Substitutions in a minibinder against a Knr4/Smi1-like protein

The target is a Knr4/Smi1-like domain-containing protein from Methylobacteriaceae.

Target sequence: MWDSVFRELRPGLTSSETDLARAEAELGFPLPQSYRNFAQSCGAGRIGGHLRIFTPVPVEAADLGSRAHLISHGVALALDGLRDEDSDEPHRFTIEGDADAGLMERACFFGQTERGDFLFFDVTPGFPEYDIWVLCADLETVHFGGADLPTFLRGLQGLEILHILGDGEGPLPATFVGDDAAALEQLGATDS

Starting binder sequence: QKKESDIELMEEVQKEAKKIFEELKEEAEESGDGDGESEAKVKRLYKFVKKLIARVLRRLLRRA

Predicted complex (target, then binder):
Amino acid sequence: MWDSVFRELRPGLTSSETDLARAEAELGFPLPQSYRNFAQSCGAGRIGGHLRIFTPVPVEAADLGSRAHLISHGVALALDGLRDEDSDEPHRFTIEGDADAGLMERACFFGQTERGDFLFFDVTPGFPEYDIWVLCADLETVHFGGADLPTFLRGLQGLEILHILGDGEGPLPATFVGDDAAALEQLGATDS
Amino acid sequence: QKKESDIELMEEVQKEAKKIFEELKEEAEESGDGDGESEAKVKRLYKFVKKLIARVLRRLLRRA
Repeated sequence: MWDSVFRELRPGLTSSETDLARAEAELGFPLPQSYRNFAQSCGAGRIGGHLRIFTPVPVEAADLGSRAHLISHGVALALDGLRDEDSDEPHRFTIEGDADAGLMERACFFGQTERGDFLFFDVTPGFPEYDIWVLCADLETVHFGGADLPTFLRGLQGLEILHILGDGEGPLPATFVGDDAAALEQLGATDS
Repeated sequence: QKKESDIELMEEVQKEAKKIFEELKEEAEESGDGDGESEAKVKRLYKFVKKLIARVLRRLLRRA
């Protein structure tokens, strides 16, 4: 499958079944099938020189759960939509684009671009795939990215990128360059 | 542990910005300022807060 998405494919540190089970237990919902396959086949790395998909790995700083949690928390803080479950106060989140009102509440972040856009699933447990969306770096605009991971990635390799990322950048190269465990450990060891 | 410290930083930034937001809102109401001008100021502050937190997130996610 991924040989048809990437013309150049260098796998990185892949996720084991144990890694995936740990991530799903932490998240509280199943990961979609195409993402699971990506994490097990391609692993951690850089896509098209421009984006990263976070995967379950034993290196905490690079791990899907750690990064998803951090992004979700920061996005909630930025949007002043941090309410407890029994609050009647409306969210102050402003979304532009094709999103519905509940989209951000169902979001599970799983990647980012070099510019700081965030990739997220619209989590719909019971379906084998979740729709993929992009929250732009301004934290105000969302775009639909595709119905599964291969479709999303192929969209970025064609003219659909103009609608998915909302800029004038041309199609991304069909490349995956993986990070091995040593590279991921360096990410975890760096102080700010 | 370091990640917990960074999360606390984001929370402090949002908390301080929220205080400024409420102060500006109260000042606009007390002065009898026009709804359009007061709304514009609040909107700009809100965008500034978003940009500040987005910058912190980008820094935390790009540590290498």

All structures and changes in binding described here come from computation rather than experiment.

Trial 1. The binder substitution I53->L alters a second-helix residue resting against target G74, L77 and A78. Predicted affinity falls, and the starting design remains the parent. The variant cannot be placed reliably, but this helical surface may suit a side chain that branches nearer the backbone.

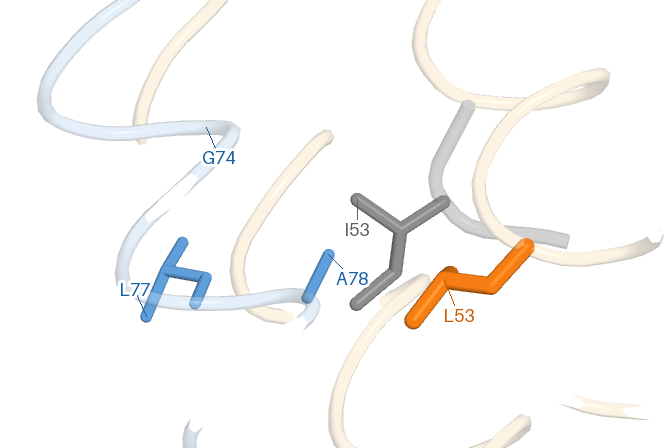
I53->L beside target G74, L77 and A78, with the old side chain gray, the new one orange and target residues blue. Here and below, any dashes link polar atoms that lie close in one sampled model; the discussion ignores those that don't recur across predictions.

Trial 2. A54->L enlarges a second-helix residue that touches target L139. The result is a predicted gain, and this variant becomes the parent. Leucine reaches both A78 and L139, probably filling nonpolar space that alanine leaves open. Binder Q14 also gains a hydrogen bond to the target's L77 backbone, while binder K47 loses its salt bridge to E140.

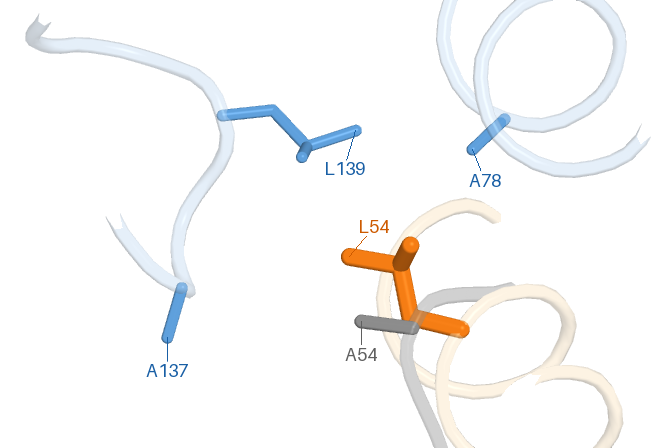
A54->L with target A78, A137 and L139.

Trial 3. Q1->E, R58->Q and R63->H are combined. Binder Q1 grazes target E60, R58 hydrogen-bonds to the G116 and A137 backbones, and R63 brushes R67 and L187. Predicted affinity is essentially unchanged, so the parent stays. Q58 keeps the G116 bond and trades A137 for Q112 and F118, plausibly an even exchange. The other two positions remain peripheral.

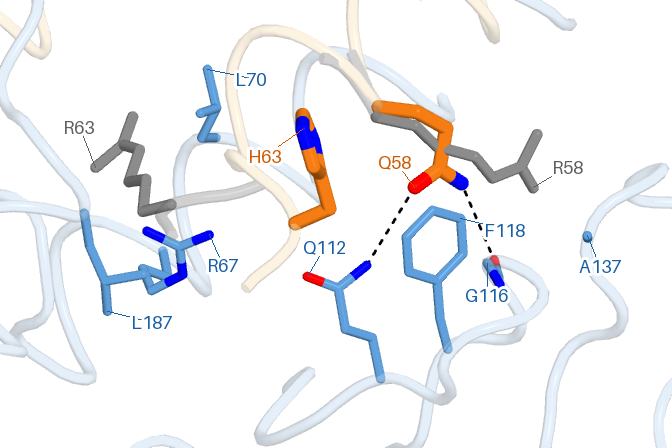
R58->Q and R63->H near target Q112, G116, F118, A137 and L187.

Trial 4. Y46->D, L54->R and L61->E all lie in the second helix. Binder Y46 touches target L82, L54 meets A78 and L139, and L61 contacts R67, L70, I71, Q112 and F118. A large predicted loss follows, and none is kept. No dependable complex emerges. Burying charges against largely nonpolar surfaces is a likely cause, though the three effects cannot be separated.

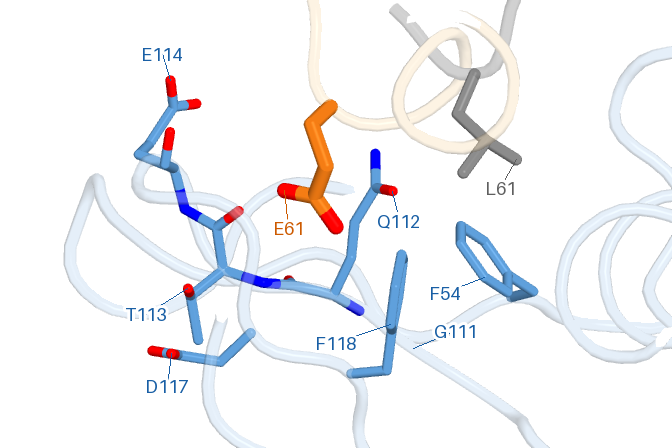
L61->E, overlaid on the parent's pose, near target Q112, T113, D117 and F118.

Trial 5. L60->Y replaces a second-helix leucine that only skims target L70. Predicted affinity falls sharply, and the parent is retained. The model finds no convincing placement for the variant, and the leucine's marginal contact does not explain so large an effect.

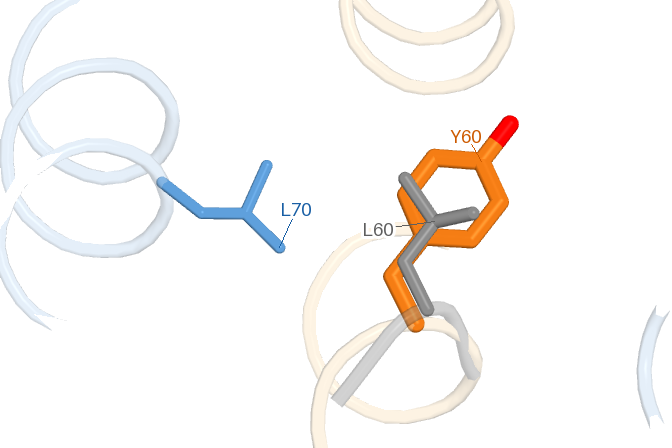
L60->Y beside target L70.

Trial 6. I7->M and M10->L in the first helix accompany Y46->R in the second. Binder I7 lies against target H69, L70 and H73, M10 against L70 and G74, and Y46 against L82. Predicted affinity rises, and all three enter the parent. M7 and R46 keep their predecessors' partners, L10 retains only L70, and binder K50 replaces F21 as a contact for L82. Arginine may suit the acidic target loop beyond L82, but no single substitution can be credited.

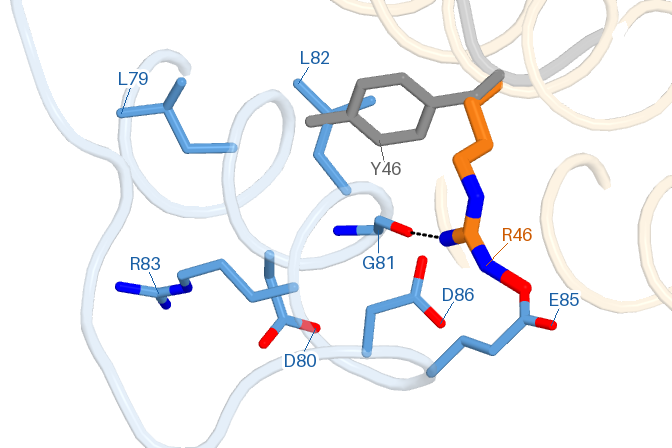
Y46->R beside the target loop region including L82, R83, E85 and D86.

Trial 7. K2->R, L60->R and R62->H act near the binder's ends. K2 lightly touches target E60 and G188, L60 grazes R67 and L70, and R62 has no lasting partner. The set brings a predicted loss and is dropped. R2 gains a hydrogen bond to the G188 backbone, while R60 and H62 make only faint contacts. These changes offer no clear reason for the decline.

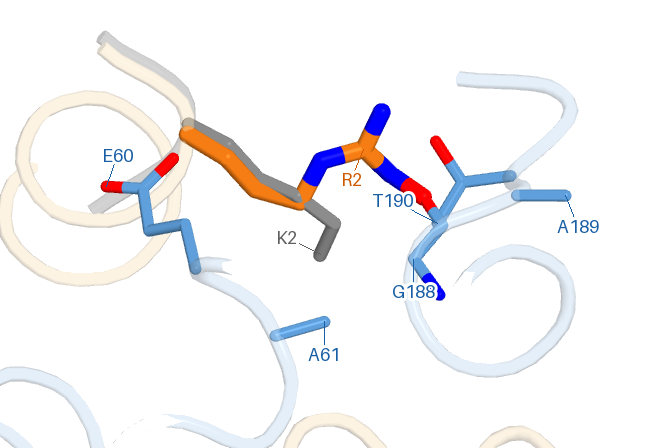
K2->R with target E60, G188, A189 and T190.

Trial 8. K2->H, M7->F and L54->W introduce rings where binder K2 brushes target E60 and G188, M7 meets H69, L70 and H73, and L54 meets A78 and L139. Predicted affinity falls steeply, leaving the parent in place. The binding mode is too uncertain to give contacts. Crowding at position 7 or 54 is one possible explanation.

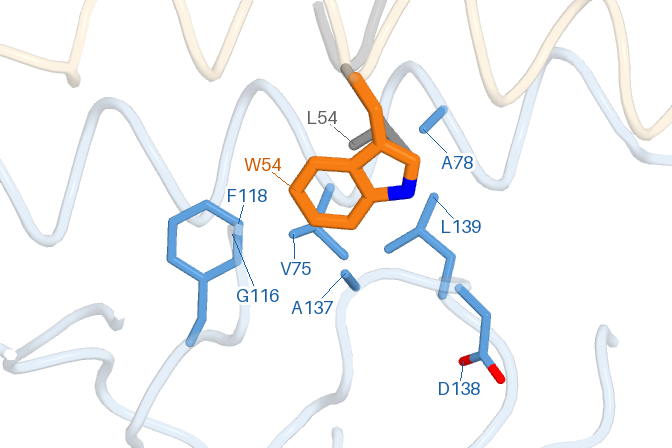
L54->W among target V75, A78, F118 and L139.

Trial 9. K3->T shortens a first-helix residue that touches target S66 and forms a salt bridge with E26. This yields a predicted gain and a new parent. T3 gives up the salt bridge but keeps S66 and hydrogen-bonds to E60 and R67. The binder's K2 backbone also bonds to E60, and D6 meets L70. A short polar side chain probably lets this end of the helix sit closer.

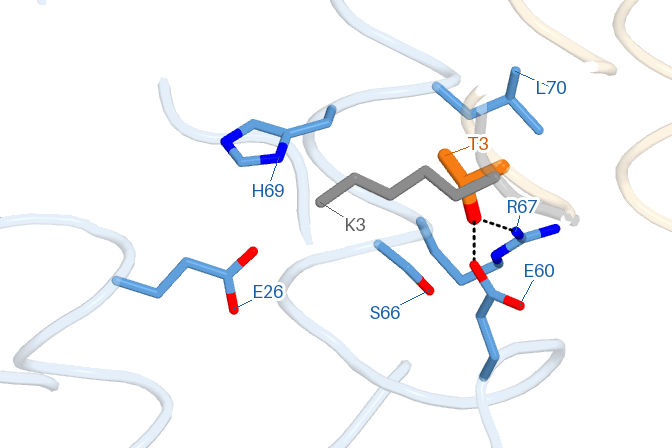
K3->T with target E26, E60, S66 and R67.

Trial 10. R46->A, L54->V and L57->M alter the second helix. In the current parent, R46 contacts target L82, bonds to its backbone and forms a salt bridge with D84. Binder L54 touches A78 and L139, and L57 covers L70, G74 and F118. The predicted loss is large, and the set is discarded. A46 loses both polar links, V54 no longer reaches A78, and M57 leaves L70. Weaker contact along the helix probably accounts for the result, in unknown shares.

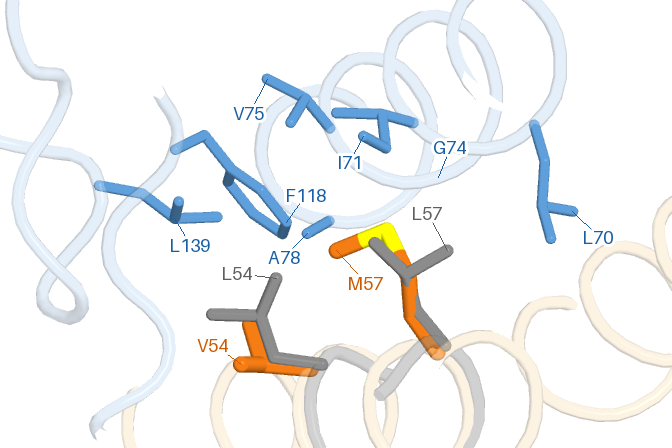
L57->M and L54->V facing target L70, G74, A78, F118 and L139.

Trial 11. I53->V trims the binder residue lying against target L77 and A78. Predicted affinity holds steady, and the parent keeps isoleucine. Valine preserves both contacts. Since it shares isoleucine's beta branching and the leucine of trial 1 does not, shape may matter more than size here.

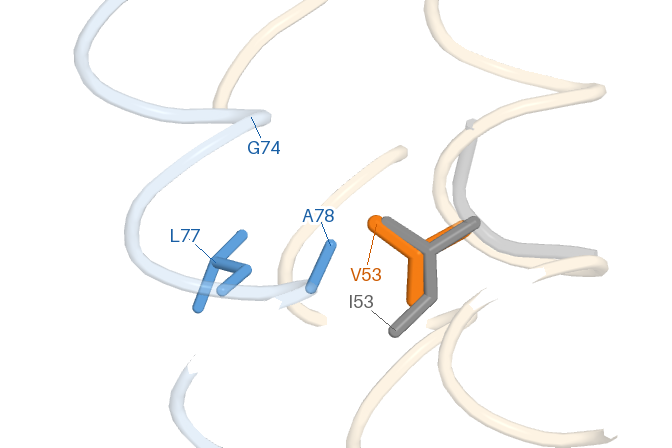
I53->V beside target G74, L77 and A78.

Trial 12. Q14->M, K50->A and R63->M are made together. Binder Q14 hydrogen-bonds to target D80 and the L77 backbone. K50 touches L82, bonds to the D138 backbone and pairs with E140, while R63 has no stable contact. Predicted affinity rises, and all three are carried forward. M14 lies against L77 and D80, A50 against A78 and L82, and M63 against Q112 and G116. Added nonpolar contact apparently outweighs the lost polar bonds, though the individual contributions are unresolved.

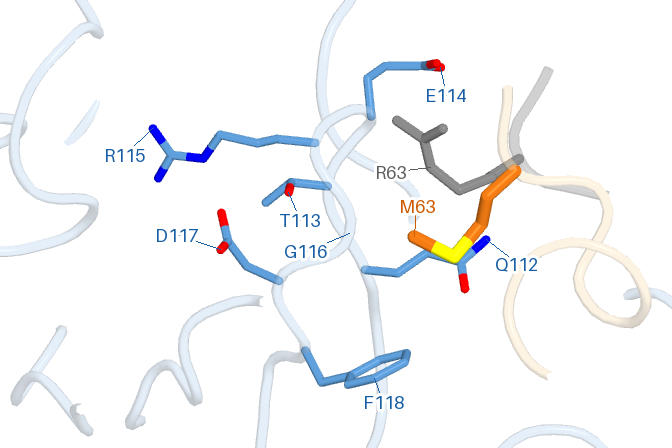
R63->M near target Q112, E114 and G116.

Trial 13. L60->F enlarges a binder residue in slight contact with target R67 and L70. There is no appreciable predicted change, so leucine stays. Phenylalanine touches the same pair just as lightly. Ring size alone therefore seems not to explain trial 5. Tyrosine's hydroxyl may be responsible, although the parents differ.

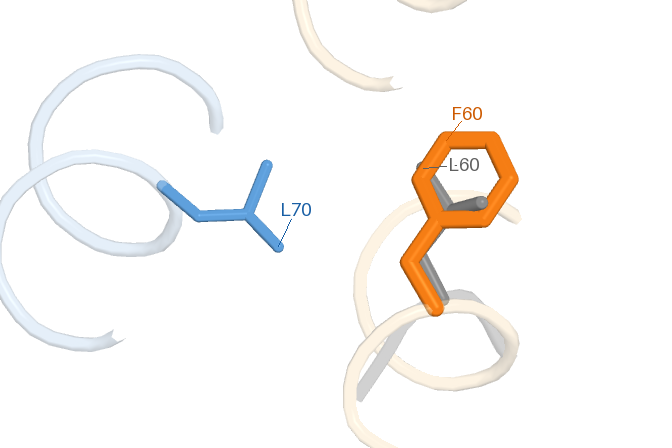
L60->F beside target L70.

Trial 14. A64->Q changes the binder's last residue, which grazes target E114. Predicted affinity stays level, and the substitution is not adopted. Glutamine finds no consistent partner, suggesting that this position is exposed and contributes little.

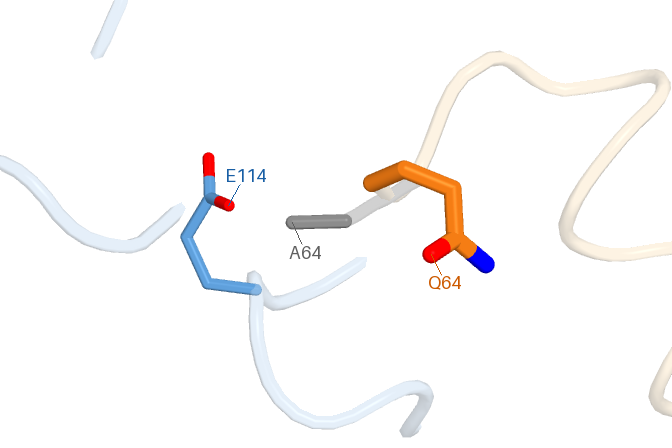
A64->Q near target E114.

Trial 15. K2->H, L54->W and L61->I are combined. The binder's K2 backbone bonds to target E60, L54 touches A78 and L139, and L61 meets L70, I71 and F118. Predicted affinity falls markedly, and the parent stands. W54 adds V75, F118 and a bond to the A137 backbone, but the binder shifts. I61 loses L70, H2 only grazes E60, and binder T3 loses its bond to R67. Tryptophan may displace the helix, although both trials containing it also include K2->H and a third substitution.

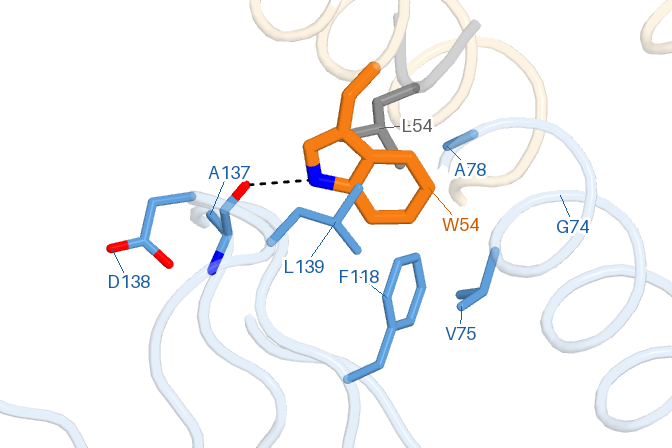
L54->W among target V75, A78, F118, A137 and L139.

The best design overall comes from trial 12. It carries K3->T, I7->M, M10->L, Q14->M, Y46->R, K50->A, A54->L and R63->M, and shows a large predicted gain over the start.

Final binder sequence: QKTESDMELLEEVMKEAKKIFEELKEEAEESGDGDGESEAKVKRLRKFVAKLILRVLRRLLRMA

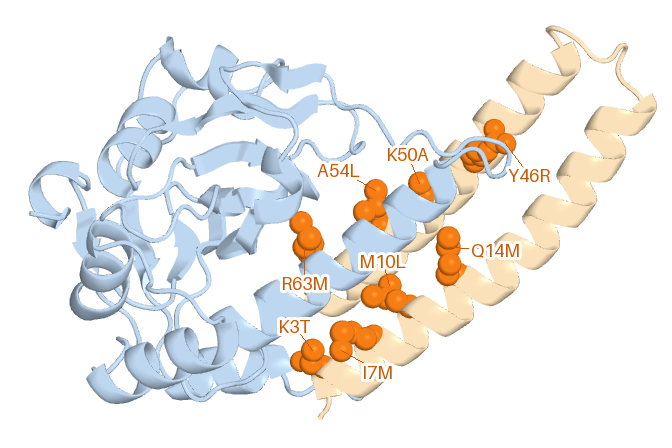
The final complex, with the target pale blue, the binder pale orange and side chains that differ from the start as orange spheres.

The predictions favor a nonpolar binder face covering target L70, I71, G74, L77, A78, F118 and L139. At its center are a beta-branched residue at binder position 53 and leucines at 54, 57 and 61, with the clearest evidence for leucine at 54. Methionines at 7, 14 and 63 and alanine at 50 extend this face, although each is supported only as part of a set.

Around the edge, the models favor polar partners: threonine at binder position 3 for target E60 and R67, arginine at 46 near D84, and a hydrogen-bond donor at 58 for the G116 backbone. They disfavor leucine at 53 and tyrosine at 60. On the evidence of combined substitutions, charges at 54 and 61 are also best avoided, as is making 54 smaller or much bulkier than leucine.